Researcher: The target is a cupin type-2 domain-containing protein from Actinomycetes.

Target sequence: MIGMRIAGGLLAVATLTAATACSTSDQTTHAKGTTAATASPAAMASSRPTETLKPLLQQALPNVKGKTFTSAIVDFPPNASALPHRHGKAFVYAYVLEGTVRSKLDDKPVTTYHQGENWVEQPGAHHVLTENVSSTKPAKLLVVFVSNTGDKLKVDDPKS

Starting minibinder: DEQRAKRAFARFLKAGVELTQGINTGQAPALFAELERRFADVERAAGRVPPTEDTENLHLFYEALKTYYASLRRAFRRAQQ

Predicted structure:
């Protein structure tokens, strides 16, 4: 399923694949490209809807100098996917308010999170994939950042 | 213990969103009472987690939740005037 999932046309990657192992071909199967997520979906997701963020509260912590609490609702319309990104030095907490999302952090496996479930992102983590799994229903996250005051909260990966 | 604390944090944060959404409705007192119960759970759960280098971020987050709770309590009192 190499090029098929892809819109990104540039890759006839003949890749060969050698993934150390080939035939599979099918193709593949998850096998051949499964873990090679280095080609982030950023470019290929250009046609998908993106998430939108609605701030709820941002407040400096009086009890922890130099740190700011920020909370927001992040809406993922059907089929929406976030570009790969990092949150700098922020500690991030995410909670699924509605719907179902998939998330991949760093080299950890893609994980599906249902309503009521949560995850954390340690400072410096690379949020490789965040997407709504549904083509018909929205998803919503509550996201909380604890960051150094004044830091940017999200930096998308550079375009390739 | 850490997982219990994270679950308590999640329930408290959900209650905070619900209070914020309902703060100008007749349900606000009940929503605030729920928030108070969930914060008490946060305090108990965080108190069971020893402060170590490996739990530093969890305790930082707990400090942030105390600030958030104080802000929600002030907003609730103001809305009830």
């Amino acid at each position: 399923m190499i090029g098929m999932r892809i819109a990104g046309g540039l890759l006839a990657v003949a890749t060969l694949t050698a993934a150390t192992a080939c035939s599979t071909s099918d193709q593949t199967t998850h096998a051949k490209g499964t873990t090679a997520a280095t080609a982030s979906p950023a470019a290929m997701a250009s046609s998908r809807p993106t998430e939108t963020l609605k701030p709820l509260l941002q407040q400096a912590l009086p009890n922890v100098k130099g740190k700011t609490f920020t909370s927001a609702i992040v809406d993922f319309p059907p089929n929406a996917s976030a570009l790969p990104h990092r949150h700098g030095k922020a500690f991030v907490y995410a909670y699924v308010l509605e719907g179902t999302v998939r998330s991949k952090l760093d080299d950890k496996p893609v994980t599906t999170y249902h309503q009521g479930e949560n995850w954390v992102e340690q400072p410096g983590a690379h949020h490789v994939l965040t997407e709504n799994v549904s083509s018909t229903k929205p998803a919503k996250l509550l996201v909380v950042f604890v960051s150094n005051t004044g830091d940017k909260l999200k930096v998308d990966d550079p375009k390739s | 213990d850490e997982q219990r604390a994270k679950r308590a944090f999640a329930r408290f944060l959900k209650a905070g969103v619900e209070l914020t959404q309902g703060i100008n409705t007749g349900q606000a007192p009940a929503l605030f009472a729920e928030l108070e119960r969930r914060f008490a759970d946060v305090e108990r759960a965080a108190g069971r987690v020893p402060p170590t280098e490996d739990t530093e971020n969890l305790h930082l987050f707990y400090e942030a939740l105390k600030t958030y709770y104080a802000s929600l309590r002030r907003a609730f009192r103001r809305a009830q005037q």

Modeller: Every structure and binding outcome we discuss comes from computation, not from experiment.

Researcher: With the starting binder as the template, what does Lys14→Ala do?

Modeller: Predicted affinity is lower. Lys14, on the binder's first helix, lies against target Tyr95, and the alanine design has no reliable bound model. Lysine's long hydrocarbon stem probably covers the ring in a way a methyl group cannot.

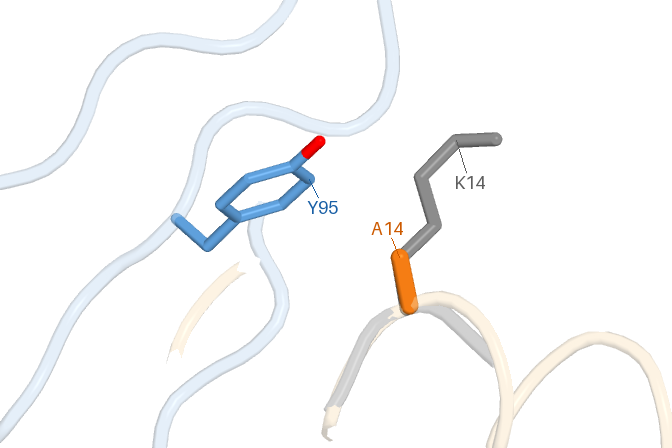
Lys14→Ala beside target Tyr95, with the old side chain gray, the new one orange and the target blue. These views use one predicted model apiece and draw its polar contacts as dashes; the text counts only contacts that most of the models share.

Researcher: What about Val17→Met with Phe61→Tyr?

Modeller: The pair is predicted to be severely damaging. In the template, Val17 touches target Leu142, while Phe61, on the third helix, sits among target Phe91, Tyr93, Val144 and Val146. The edited binder cannot be placed with confidence. Burying a hydroxyl in that greasy patch may be costly, though methionine could also contribute.

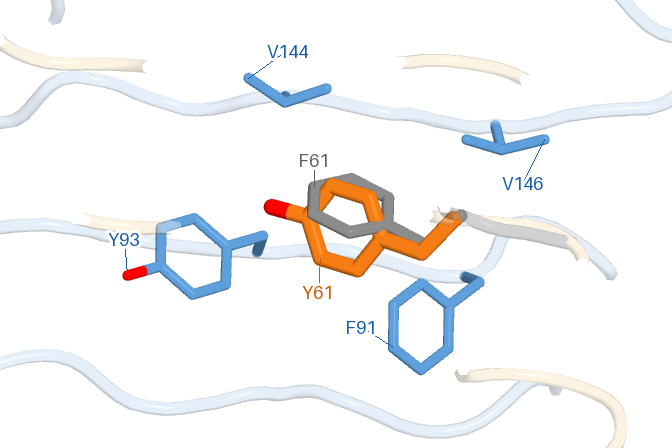
Phe61→Tyr with target Phe91, Tyr93, Val144 and Val146.

Researcher: And Ala64→Tyr?

Modeller: This design has lower predicted affinity. Ala64 on the third helix fits against target Leu61 and Phe69. No dependable pose emerges with tyrosine, so I can only infer that the space is too tight for a ring.

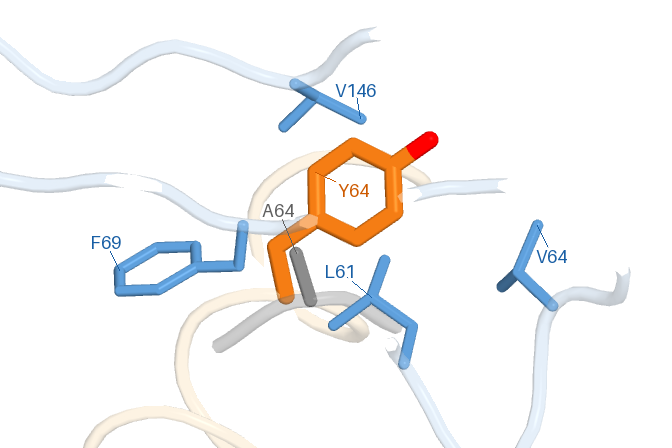
Ala64→Tyr with target Leu61, Val64, Phe69 and Val146.

Researcher: How do Asn57→Gln and Ser71→Arg fare together?

Modeller: They are predicted to be tolerated, with essentially no change, so the template stays. These positions lie toward opposite ends of the third helix. Gln57 keeps asparagine's contact with target Phe91 but trades a hydrogen bond to target Gln122 for contact with neighbouring Pro123. Arg71 preserves serine's hydrogen bond to target Gln59 and also reaches target Leu57.

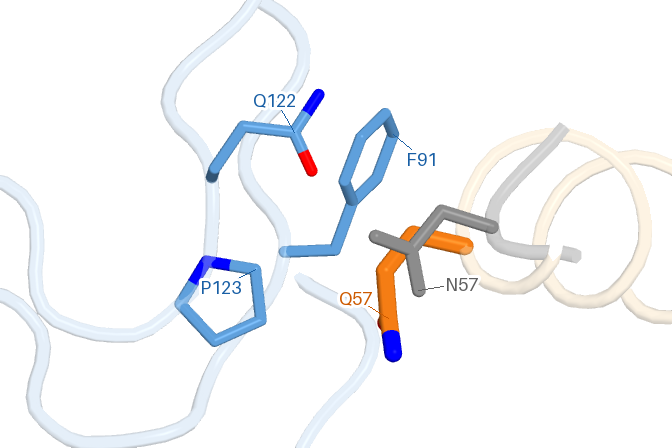
Asn57→Gln with target Phe91, Gln122 and Pro123.

Researcher: What happens with Ala64→Leu and Leu65→Ile?

Modeller: Predicted affinity is lower. Binder Leu65 only grazes target Phe69, whereas Ala64 rests directly on it, and the new design's placement is uncertain. As with tyrosine, crowding at position 64 is plausible, but the isoleucine's effect cannot be separated out.

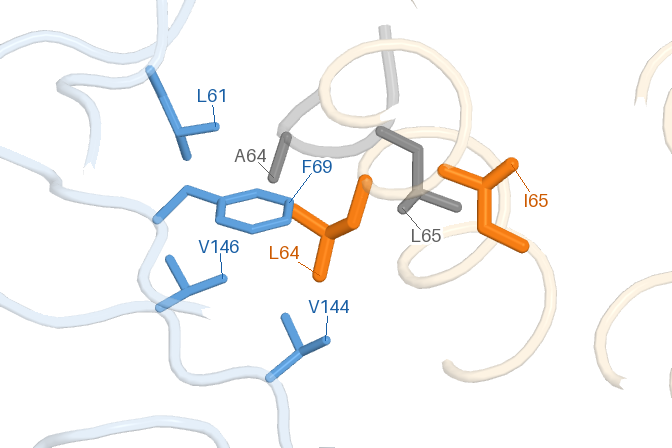
Ala64→Leu and Leu65→Ile with target Leu61, Phe69, Val144 and Val146.

Researcher: And Arg7→Asn with Ser71→Tyr?

Modeller: Predicted affinity is much higher, and this design becomes the template. On the first helix, Arg7 has no stable partner, but Asn7 hydrogen-bonds to target Asn118. Tyr71 gives up serine's bond to target Gln59 and lies on target Leu57, a suitable surface for a ring. Binder Gln3 also gains a bond to target Asn118, and binder Phe9 meets target Tyr93. Either edit, or both, could be responsible.

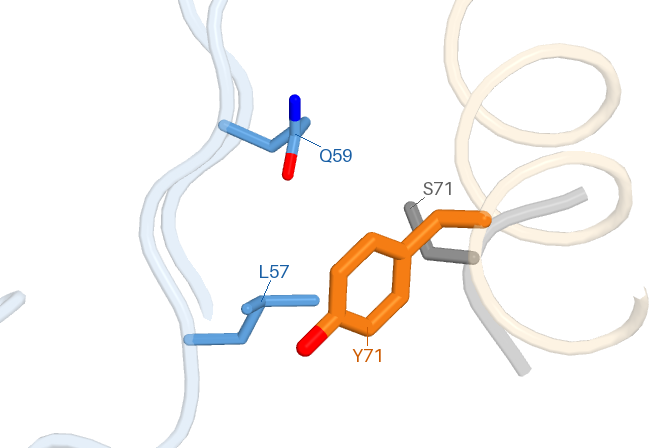
Ser71→Tyr with target Leu57 and Gln59.

Researcher: From there, what do Asn57→His and Tyr71→Gly do?

Modeller: They are predicted to be highly damaging. His57 retains asparagine's contacts with target Phe91, Gln122 and Pro123, but Gly71 loses target Leu57, and binder Gln3 loses its hydrogen bond. Glycine looks the likelier cause, since it removes the ring and tends to loosen helices.

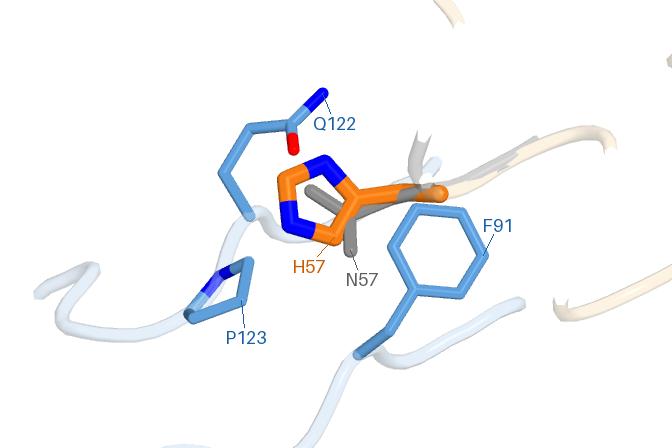
Asn57→His with target Phe91, Gln122 and Pro123.

Researcher: How about Lys6→Met with Thr67→Pro?

Modeller: Predicted affinity is far lower. Met6 on the first helix reproduces lysine's contacts with target Tyr93 and Val120. Pro67 still touches the target's loop at Pro62 and Asn63, but lacks threonine's hydrogen bond to Asn63 and its contact with target Leu61. Proline may also distort the third helix, since it has no backbone amide hydrogen to donate.

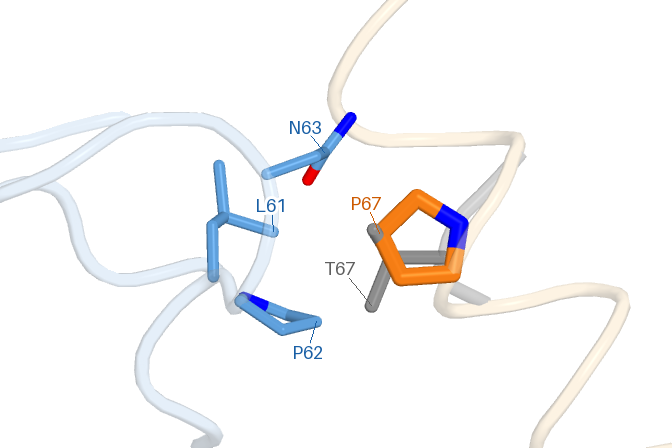
Thr67→Pro with target Leu61, Pro62 and Asn63.

Researcher: What comes of Lys66→Glu and Tyr71→Glu?

Modeller: That combination is predicted to be very damaging. On the third helix, Lys66 has no lasting contact, and Glu66 merely brushes target Asn63. Glu71 hydrogen-bonds to target Gln59 instead of covering target Leu57. This suggests that a polar bond is a poor substitute for the ring, although the added negative charge may matter too.

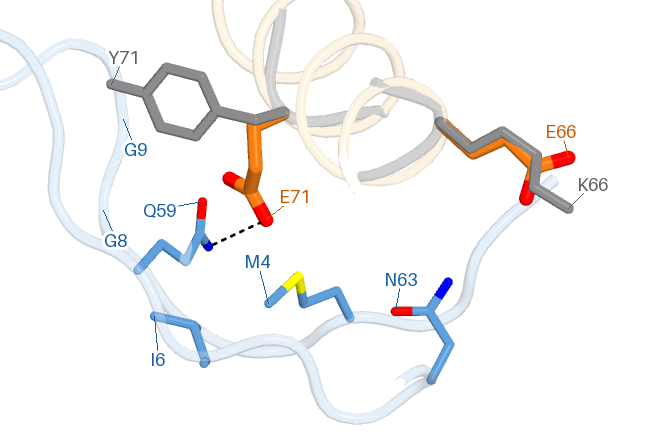
Tyr71→Glu and Lys66→Glu with target residues including Met4, Gln59 and Asn63.

Researcher: What does Leu13→Val do alone?

Modeller: It leaves predicted affinity much lower. Leu13 reaches from the first helix to target Tyr93, Leu142 and Val144. Valine falls short of Val144, while binder Gln3 and Lys6 lose their hydrogen bonds. Leucine's length seems to help seat the helix on the target's strands.

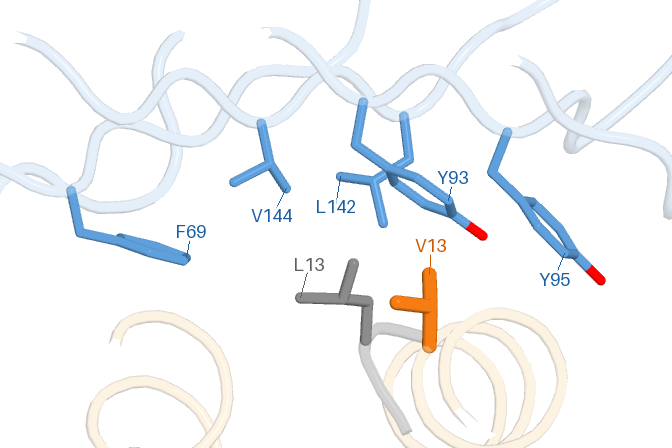
Leu13→Val with target Phe69, Tyr93, Tyr95, Leu142 and Val144.

Researcher: And Leu58→Ser?

Modeller: This edit is predicted to be strongly damaging. Leu58 on the third helix only skims target Phe91, and serine makes no consistent contact, so direct contacts explain little. Binder Gln3 and Lys6 again lose their bonds, while binder Thr52 gains contacts with target Phe91 and Gln122. Perhaps leucine supports the binder's own fold.

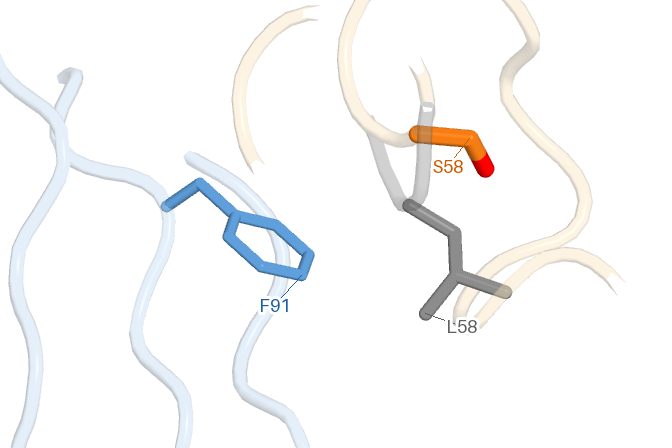
Leu58→Ser beside target Phe91.

Researcher: What about Tyr68→Ile with Tyr71→Asn?

Modeller: Predicted affinity is sharply lower. Both of these third-helix tyrosines rest on target Leu57 in the template. Ile68 keeps only the contact with target Phe69, and Asn71 hydrogen-bonds to target Gln59. Uncovering Leu57 is a likely cause, though each edit's share is unknown.

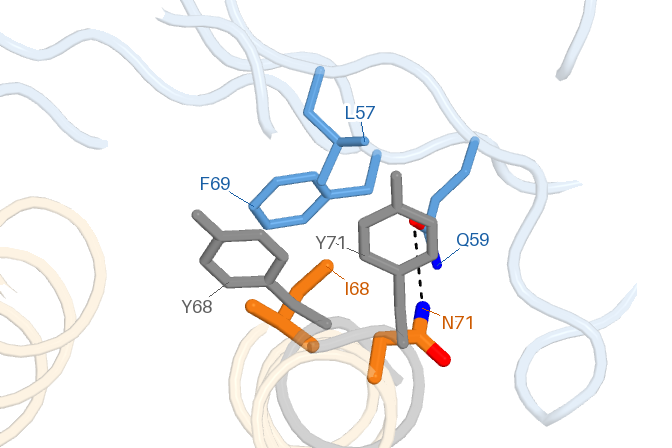
Tyr68→Ile and Tyr71→Asn with target Leu57, Gln59 and Phe69.

Researcher: How does the design with Glu63→Asp and Leu65→Phe compare?

Modeller: Its predicted affinity is far lower than the template's. The shorter Asp63 still touches target Val64 but loses glutamate's hydrogen bonds to target Asn63. Phe65 reaches target Val144, where leucine has no regular partner. That new contact may fail to repay the lost bonds, or the ring may itself disturb the fit.

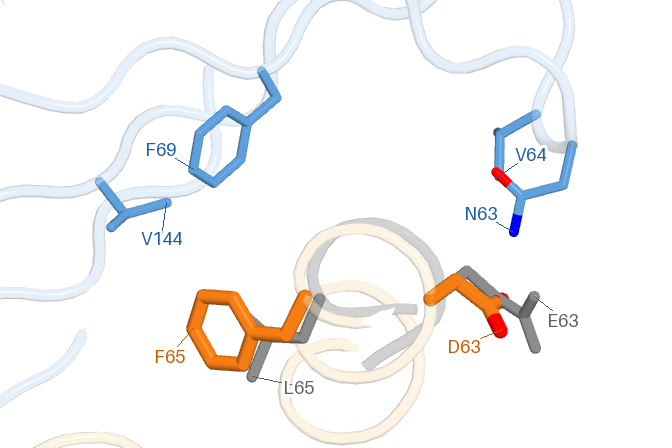
Glu63→Asp and Leu65→Phe with target Asn63, Val64, Phe69 and Val144.

Researcher: And Gln3→Thr with Asn57→His?

Modeller: Together they are predicted to be severely damaging. Thr3 lacks glutamine's bond to target Asn118. His57 here touches target Phe91 and Val120, giving up Gln122 and Pro123, and binder Phe61 shifts off target Val144. Both histidine designs fare badly, but each carries another edit, so histidine's own cost is unclear.

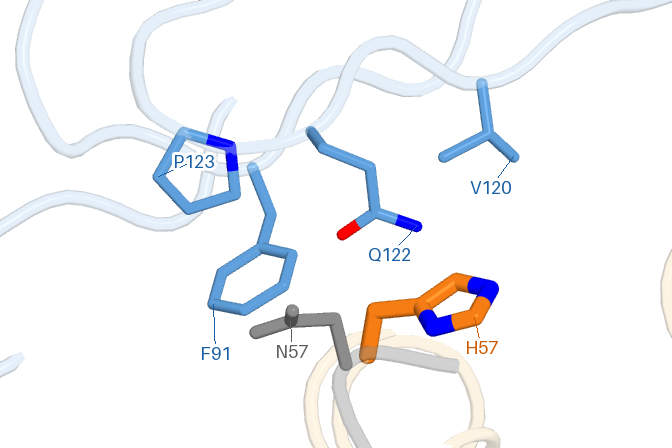
Asn57→His with target Phe91, Val120, Gln122 and Pro123.

Researcher: What does Leu13→Ala give?

Modeller: Much lower predicted affinity. Where leucine spans target Tyr93, Leu142 and Val144, alanine yields no trustworthy complex to inspect. Taken with valine, it suggests that this position needs a hydrophobic side chain with enough reach.

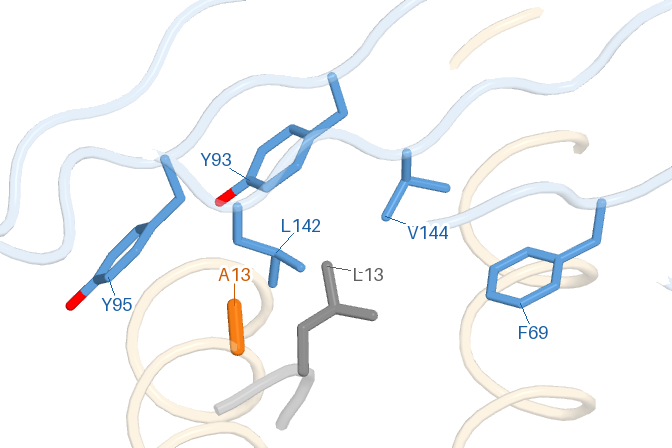
Leu13→Ala with target Phe69, Tyr93, Tyr95, Leu142 and Val144.

Researcher: How about Val17→Tyr with Arg78→Lys?

Modeller: The pair is predicted to be advantageous, and both edits enter the template. Val17 makes only glancing contact with target Leu56 and Leu142, whereas Tyr17 extends to the hydrophobic Ile73 and Leu97 on the target's strands. Binder Gln3 loses its bond. Neither residue at binder position 78 engages the target steadily, so tyrosine is the likelier contributor, though no design isolates it.

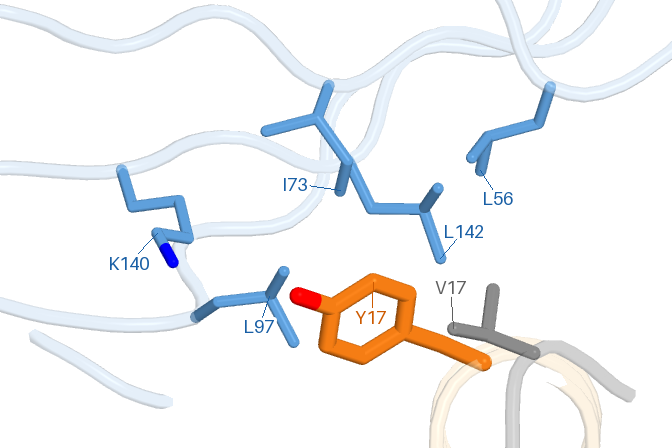
Val17→Tyr with target Leu56, Ile73, Leu97, Lys140 and Leu142.

Researcher: And Ala10→Gly?

Modeller: Predicted affinity is much higher, making this the template. Gly10 loses alanine's contact with target Tyr95 but keeps the backbone hydrogen bond to target Tyr93. Binder Gln3 regains target Asn118, binder Lys14 reaches target Leu97, and binder Glu63 gains a backbone hydrogen bond to target Asn63. Removing the methyl may let the first helix settle closer, outweighing glycine's usual cost to a helix.

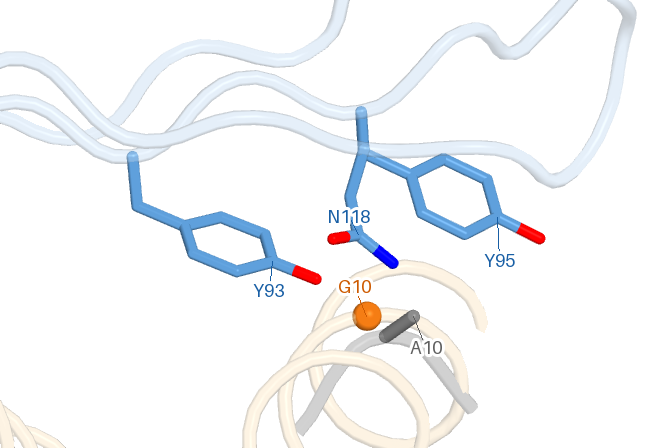
Ala10→Gly with target Tyr93, Tyr95 and Asn118.

Researcher: Which design is best overall?

Modeller: The one carrying Arg7→Asn, Ala10→Gly, Val17→Tyr, Ser71→Tyr and Arg78→Lys. Its predicted affinity is far higher than the starting binder's, and its interface is modelled with confidence.

Final sequence: DEQRAKNAFGRFLKAGYELTQGINTGQAPALFAELERRFADVERAAGRVPPTEDTENLHLFYEALKTYYAYLRRAFRKAQQ

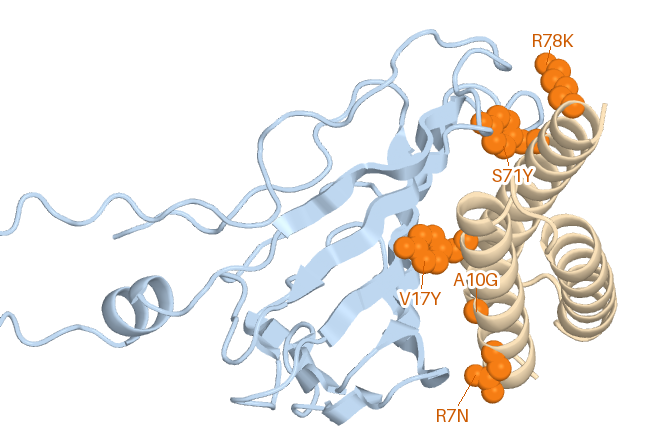
The final complex, with the target pale blue, the binder pale orange and side chains that differ from the start as orange spheres.

Researcher: So what does this target want from a binder?

Modeller: The predictions favor two helices covering its hydrophobic strands. At the centre, binder Leu13 and Phe61 share target Tyr93 and Val144. Around them, aromatic rings appear to suit the binder: Tyr17 on target Leu56, Ile73 and Leu97, and Tyr68 and Tyr71 on target Leu57. A long side chain is favored at binder position 14, over target Tyr95, and small ones where space seems tight, namely Gly10 and Ala64.

At the edges, the favored design uses hydrogen bonds, from binder Gln3 and Asn7 to target Asn118, from binder Asn57 to target Gln122, and from binder Glu63 and Thr67 to target Asn63.

The predictions argue against shortening binder Leu13 or Lys14, putting serine in place of Leu58, or adding bulk at position 64. Less certainly, because those edits come in pairs, they disfavor tyrosine at 61, aspartate at 63, proline at 67 and losing the rings at 68 and 71.